# Interface mutations in a minibinder against an AraC-type arabinose-binding/dimerisation domain

The binder covers a two-part surface on its target, an AraC-type arabinose-binding/dimerisation domain-containing protein. One part is a patch of strands and neighbouring loops, where hydrophobic side chains lie among polar and charged ones. The other is an extended, arginine-rich segment near the target's C-terminus.

Target sequence: MLCDVQALTGESPDSSAVLWKLAESGRQLDANLIRLPAGEHIATHAEPDLDVLVLVVTGDGVMNTPAEPLPLTAGVLLWLPHGSTRSITAGPGGLAYVTVHRRRPGMQIRRRSDPTP

Starting binder, 77 residues: GKSDYIVKILNPDFRIGLKKALKEAGVPFDDKNGLVDFADFDKAVKEYSKKKKISEREFFREMLKEERYELYKKFSQ

Structure prediction before any mutation:
Amino acid sequence: MLCDVQALTGESPDSSAVLWKLAESGRQLDANLIRLPAGEHIATHAEPDLDVLVLVVTGDGVMNTPAEPLPLTAGVLLWLPHGSTRSITAGPGGLAYVTVHRRRPGMQIRRRSDPTP
Amino acid sequence: GKSDYIVKILNPDFRIGLKKALKEAGVPFDDKNGLVDFADFDKAVKEYSKKKKISEREFFREMLKEERYELYKKFSQ
Repeated sequence: MLCDVQALTGESPDSSAVLWKLAESGRQLDANLIRLPAGEHIATHAEPDLDVLVLVVTGDGVMNTPAEPLPLTAGVLLWLPHGSTRSITAGPGGLAYVTVHRRRPGMQIRRRSDPTP
Repeated sequence: GKSDYIVKILNPDFRIGLKKALKEAGVPFDDKNGLVDFADFDKAVKEYSKKKKISEREFFREMLKEERYELYKKFSQ
């Protein structure tokens, strides 16, 4: 067991916080448990190289995308493809969620090849 | 490049130690793009590991914090 996400979100952080982070040696994934206080806003951003899963643990909020806004409530699981843009606003109850994505490797070995499409 | 393969260094924290090893081996490094020919990279790993009296596996663990040594080993034979 890595952590109890419900127990960690029961703590009362003063501001936005990363409550837990996957730190296992040799991991192929990164994961973060993030807490946003009520009304907190994460500005529009993207991950150009990473698909991201988002699992809402507690609270409420809205994720804004170029399409329809997505309501965030406990148990919502979202897939954010690489390059997609989004922002997050925590609702009156605050918002806690887990992000999971591929760990960016520190180096690559690749064949010299014809130009890619 | 001179070999069939190229190495791209994606994590800038790894570049400080690697740049030292590449400079001591006298091989070019495209620092802007993080690129080095695999044969040049292999030369630098071998020479630096020998100089520091560490294994190549230990070089990857300590200098690069990278777990791709087994893949590197397949190409460096």

All structures and outcomes described here come from computational prediction, and none from laboratory measurement. Each mutant is made from, and compared with, the parent sequence, meaning the best design up to that point.

## 1. L10N

L10N, in a binder loop, leaves predicted affinity about the same. The mutation trades a hydrophobic side chain for a polar amide of similar size. Neither version is placed reliably on the target, so their contacts cannot be compared, and the starting design remains the parent sequence.

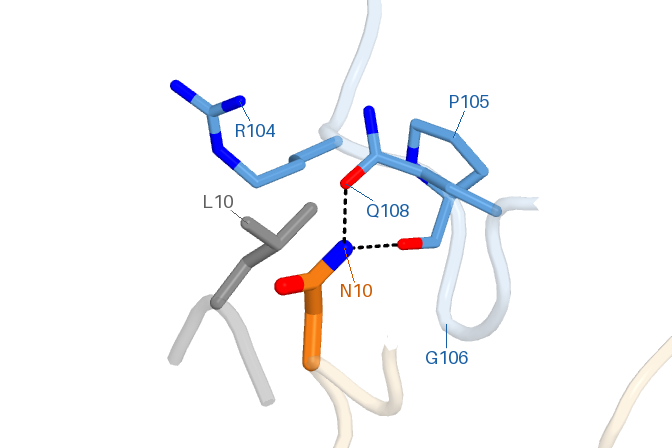
L10N with target R104, P105, G106 and Q108; in all close-ups the old side chain is gray, the new one orange and the target's residues blue. Dashes in these pictures mark polar contacts in a single prediction; some don't hold up in repeat predictions, and the text doesn't count them.

## 2. I9Y

With I9Y, in the binder's first strand, predicted affinity is essentially unchanged. Tyrosine, like isoleucine, is well suited to a strand, and it adds an aromatic ring and a hydroxyl. The binder's position stays uncertain, however, and I9 is kept.

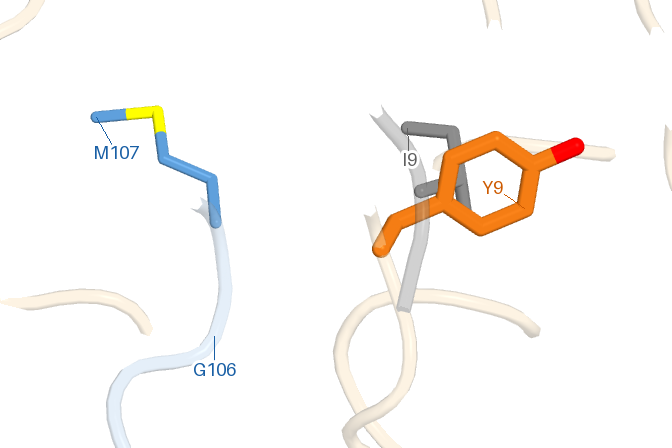
I9Y with target G106 and M107.

## 3. L10F

L10F puts a larger, aromatic side chain in the binder loop, and predicted affinity holds level. Added hydrophobic bulk does no more than asparagine to settle the binder into a defined orientation. Leucine stays.

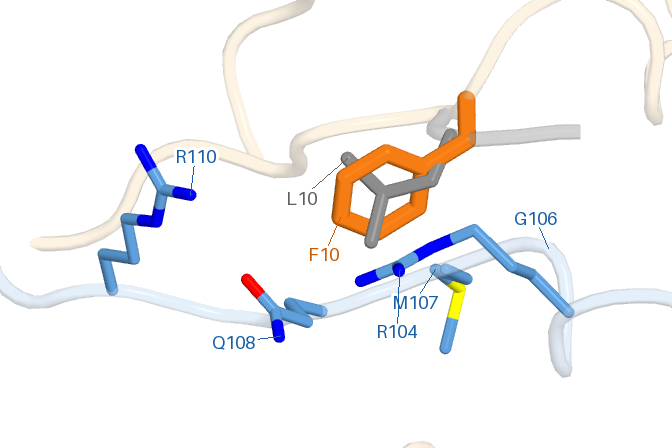
L10F, with the two binders superposed, beside target R104, G106, M107, Q108 and R110.

## 4. A39S

A39S, in the binder's second helix, has no appreciable effect on predicted affinity. Serine adds a hydroxyl and generally favors a helix less than alanine does. The modelled complex is too uncertain to assign contacts to either residue, and the mutation is set aside.

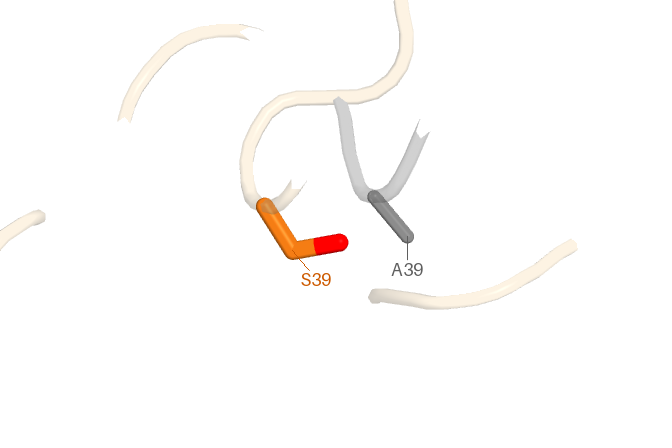
A39S, with no target residue near enough to be drawn.

## 5. F14Q

For F14Q, in the binder's first helix, predicted affinity stays close to that of the parent sequence. An aromatic ring gives way to a flexible amide, with the binding mode unresolved in both cases. F14 is retained, although a comparison between such uncertain complexes says little about its role in a formed interface.

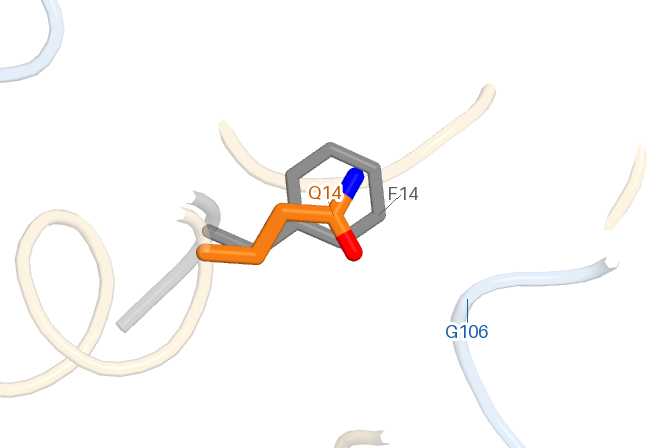
F14Q, with the two binders superposed, beside target G106.

## 6. K65Y/F75Y

K65Y/F75Y places tyrosines in the loop before the binder's fourth helix and in that helix itself, and predicted affinity rises sharply. Whereas the parent sequence has no dependable placement, the mutant forms a defined interface. Binder Y65 rests against target K21, R27 and G106 and hydrogen-bonds to target N32, while binder Y75 contacts target I109.

Tyrosine plausibly suits position 65 because its ring can lie along the aliphatic parts of lysine and arginine, which might repel the original lysine. At position 75, the only addition is a hydroxyl. Neither mutation is tested alone, so the gain belongs to the pair, and both enter the parent sequence.

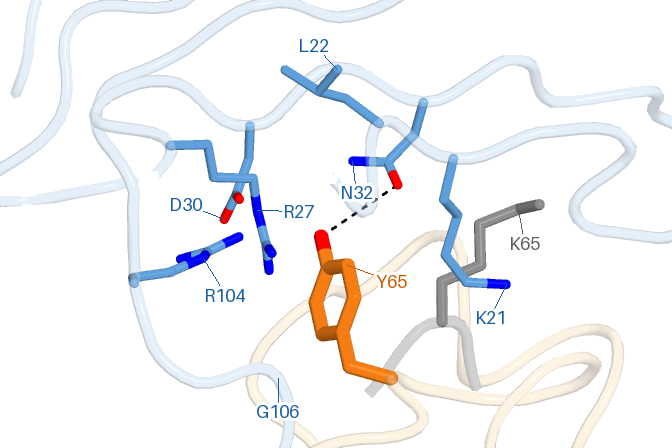
K65Y, with the two binders superposed, among target K21, L22, R27, D30, N32, R104 and G106.

## 7. I9K

I9K, in the first strand, is predicted to diminish binding greatly. In the parent sequence, binder I9 lies against target M107, whereas with lysine the binder can no longer be positioned with confidence. A charged side chain is probably a poor partner for this methionine, and it may also disturb the binder's own hydrophobic packing. I9 is kept.

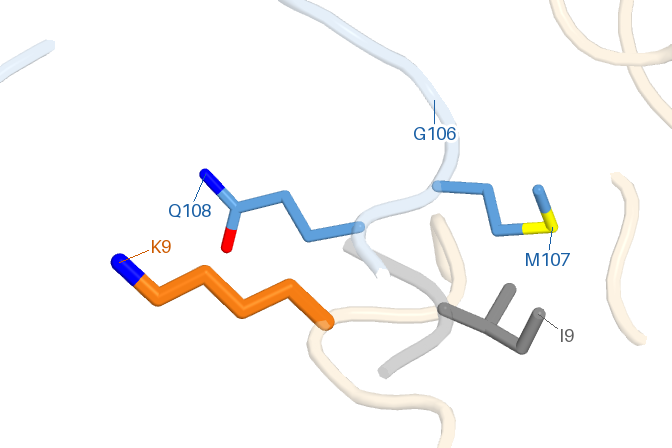
I9K, with the two binders superposed, beside target G106, M107 and Q108.

## 8. G17L

When G17L adds a bulky side chain to the first helix, predicted affinity falls steeply. Binder G17 only grazes target S16, while leucine reaches target A17 and V18. Nearby, binder L10 gains contact with target M107, and binder F14 with target G106.

These additions come at a cost: binder P12 leaves target H45, binder F14 leaves target V18, and binder D13 loses its hydrogen bond to target Y97. The pattern suggests that glycine allows a close approach and that leucine pushes the helix out of position. The mutation is not carried forward.

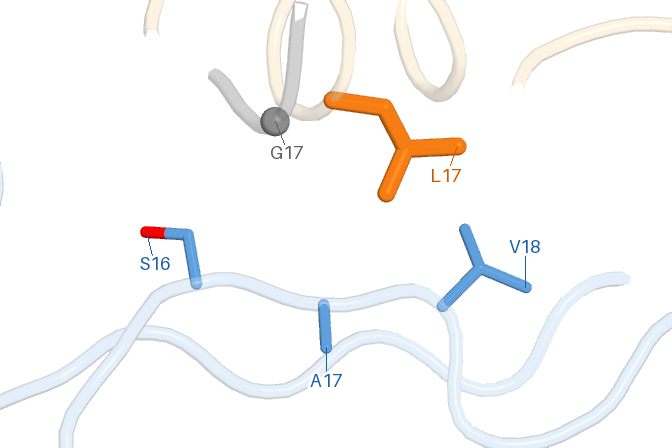
G17L with target S16, A17 and V18.

## 9. Y72V

Y72V, in the fourth helix, brings a large decrease in predicted affinity. Binder Y72 makes only marginal contact with target M107 and I109, yet the valine mutant has no reliable binding mode. Such light contacts do not explain the size of the loss. The ring may support the binder's fold, or β-branched valine may weaken the helix. Y72 stays.

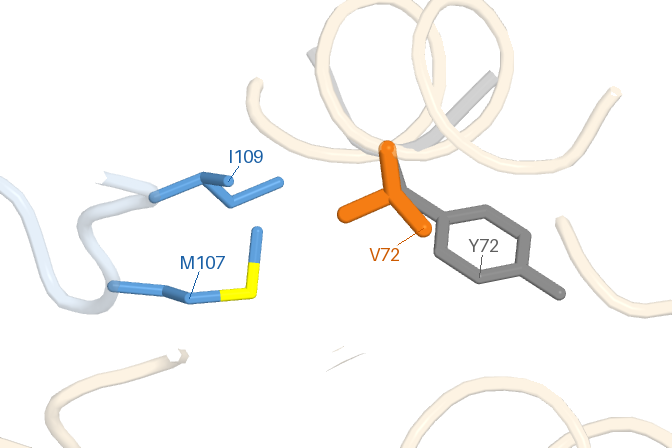
Y72V, with the two binders superposed, beside target M107 and I109.

## 10. D13E

D13E lengthens an acidic side chain in the first helix, and predicted affinity increases. Like aspartate, glutamate contacts target I34 and Y97 and hydrogen-bonds to Y97, but it also reaches target I42. Binder L10 gains a backbone hydrogen bond to target R104 as well.

The extra methylene probably helps the side chain fit among the isoleucines while its carboxylate remains within reach of the tyrosine. D13E joins the parent sequence.

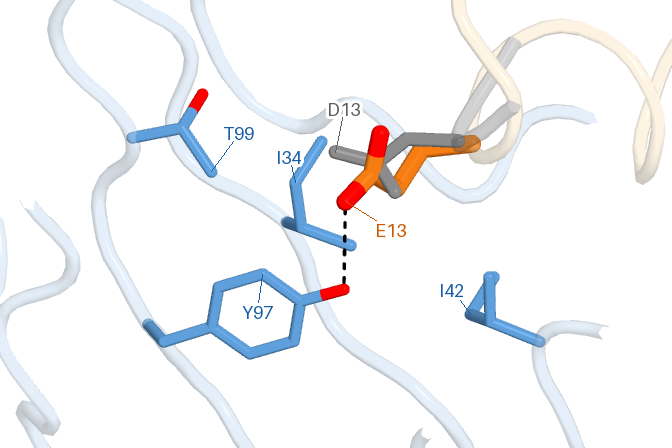
D13E with target I34, I42, Y97 and T99.

## 11. K8Y/E62Q

With K8Y/E62Q, in the first strand and third helix respectively, predicted affinity falls by a wide margin. Binder Y8 preserves the backbone pairing with target Q108 and adds contact with target R110. Binder Q62 keeps the backbone hydrogen bond to target K21 and removes a negative charge close to target D14.

Both changes look harmless locally, and the mutant also brings binder L10 and L71 against target M107 and lets binder N11 hydrogen-bond to target R104. However, binder E13 loses its packing and hydrogen bond with target Y97, and the L10 backbone loses its bond to R104. These losses may underlie the decline, which cannot be assigned to either mutation alone. Neither is kept.

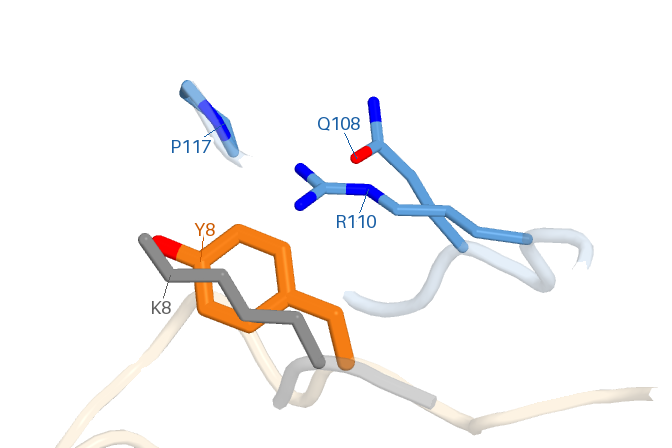
K8Y with target Q108, R110 and P117.

## 12. F38R/R68P

F38R/R68P alters the second and fourth helices and leaves predicted affinity roughly where it was. Binder F38 sits against target I109, which arginine merely brushes. Binder R68 contacts target P105 and hydrogen-bonds to the backbone of target M107, and proline replaces these interactions with packing against M107.

Elsewhere, binder Y5 meets target R110 and binder L10 meets target M107, while binder L71 parts from target I109. Gains and losses may cancel, but the separate effects are unknown. The parent sequence is retained.

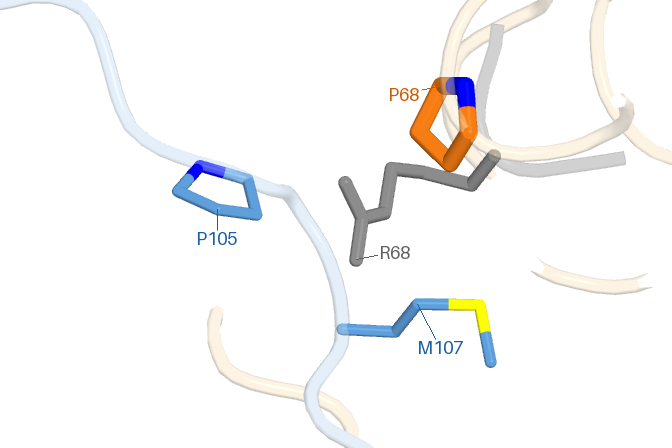
R68P with target P105 and M107.

## 13. L71Q

L71Q, in the fourth helix, makes little difference to predicted affinity. Glutamine lies against target I109 as leucine does, although binder R68 loses its hydrogen bond to the backbone of target M107. The methylene groups of glutamine may provide enough nonpolar surface for this contact. With no clear gain, L71 remains.

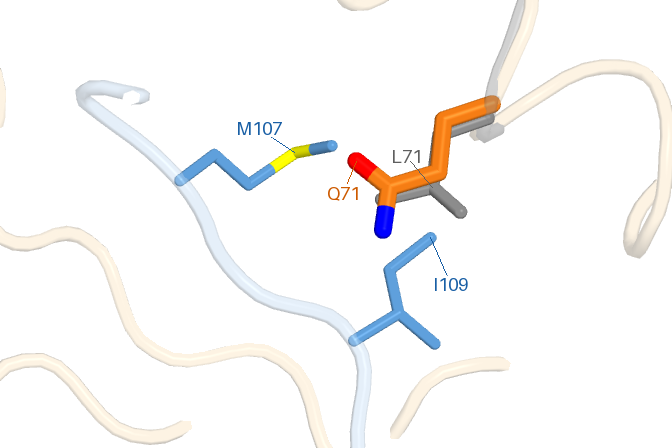
L71Q with target M107 and I109.

## 14. R61D

R61D reverses a charge in the third helix, and predicted affinity decreases. The residue's backbone hydrogen bond to target K21 persists, so its own contacts do not explain the result. Farther away, binder L10 loses packing with target P105, binder E13 loses packing with target Y97, and binder Y65 loses a hydrogen bond to target D30.

A new hydrogen bond from binder N11 to target R104 and contact between binder P12 and target I42 apparently do not compensate. Aspartate, a poor helix former, may shift the interface indirectly. R61 is kept.

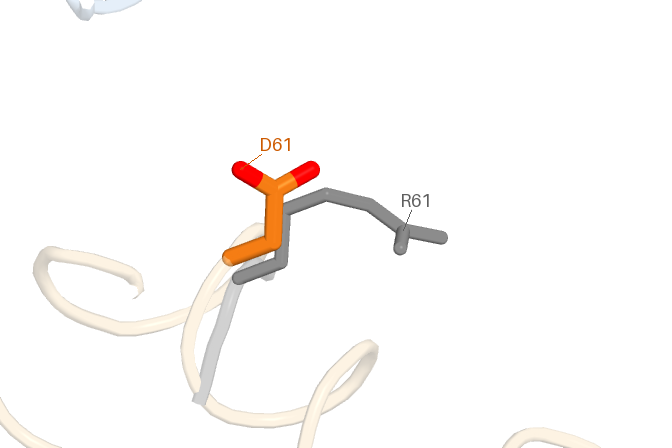
R61D, with no target residue close enough to be shown.

## 15. R68D

R68D, a charge reversal in the fourth helix, is predicted to boost binding. Arginine touches target P105 and hydrogen-bonds to the backbone of target M107. Aspartate instead bonds to the backbone of target G106 and nestles against G106 and M107. Binder L10 trades target P105 for M107, binder L64 moves from target M107 to G106, binder Y65 gains packing with target D30, and binder I6 leaves target R112.

A short carboxylate can accept a backbone hydrogen bond at close range and probably suits this arginine-rich segment better than another positive charge. Proline also removes that charge, without a gain, but its pairing with F38R prevents a clean comparison. R68D is added to the parent sequence.

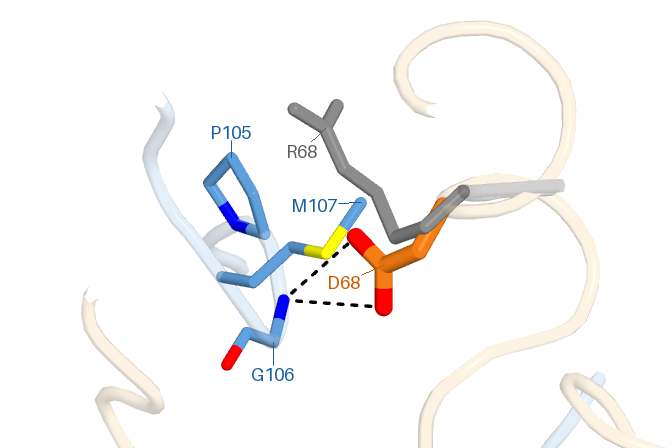
R68D with target P105, G106 and M107.

## 16. L10I/F14Y

For L10I/F14Y, in the binder's first helix and the loop leading into it, predicted affinity is about unchanged. In the loop, binder I10 keeps the backbone pairing with target G106 and adds contact with target P105, but lacks leucine's backbone hydrogen bond to target R104. In the helix, binder Y14 retains the ring's contacts with target V18, K21 and N32 and adds a hydrogen bond to N32.

Binder E13 also gains contact with target I42, binder L64 touches target M107, and binder D68 bonds to the M107 backbone. Meanwhile, binder Y65 loses packing with target D30 and G106. The rearrangement appears to be an even exchange, and neither mutation is adopted.

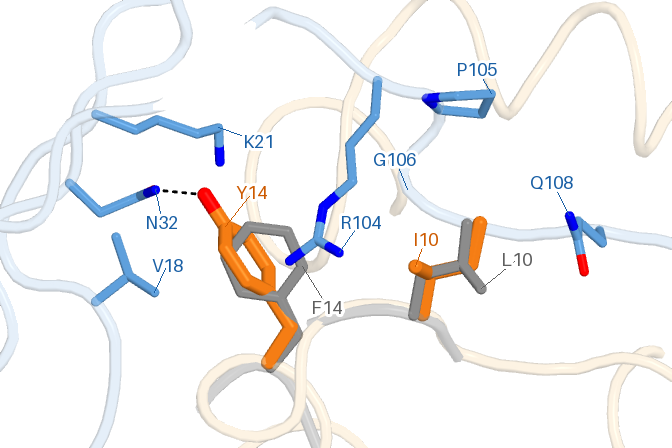
L10I/F14Y with target V18, K21, N32, R104, P105, G106 and Q108.

## The resulting design and the target's preferences

The best design overall is mutant 15, which carries D13E/K65Y/R68D/F75Y. Its predicted affinity is far above that of the starting design, and its interface is modelled with confidence.

Final binder sequence: GKSDYIVKILNPEFRIGLKKALKEAGVPFDDKNGLVDFADFDKAVKEYSKKKKISEREFFREMLYEEDYELYKKYSQ

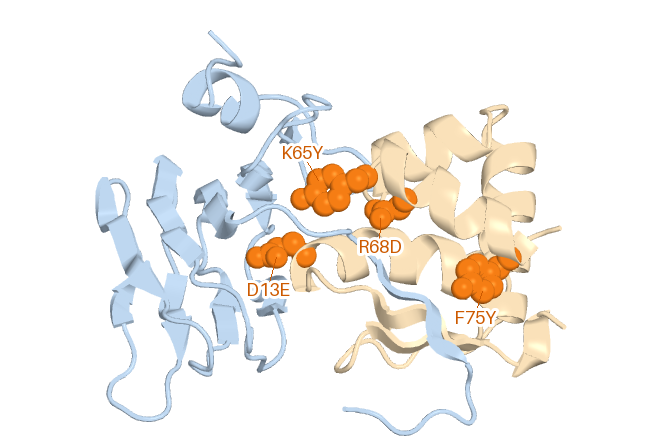
The whole final complex, with the target in pale blue, the binder in pale orange and the side chains that differ from the start as orange spheres.

The predictions favor a binder that pairs with the backbone of the target's C-terminal segment and covers its hydrophobic side chains. Binder D4, I6, K8 and L10 form main-chain hydrogen bonds with target R112, R110, Q108 and G106, respectively. Binder V7, L10, F41, F60 and L71 gather around target M107, while binder Y5, F38, L71 and Y75 cover target I109. Acidic residues complement the nearby arginines, with salt bridges from binder D4 to target R111, D37 to target R112, and E67 to target R27 and R103, although no mutant tests these positions.

Among the positions varied, the predictions favor tyrosines at binder 65 and 75, taken together. They also favor glutamate at 13, reaching target I34 and Y97, and aspartate at 68, against the backbone of target G106. Glutamine at 71 and the conservative pair L10I/F14Y are tolerated without clear benefit.

The predictions disfavor lysine in place of hydrophobic I9, a bulky residue in place of G17, valine in place of aromatic Y72, aspartate at 61, and the combination K8Y/E62Q. Each unfavorable mutant that keeps a defined interface loses some interaction between binder position 13 and target Y97, which suggests that this contact is worth preserving when others are added.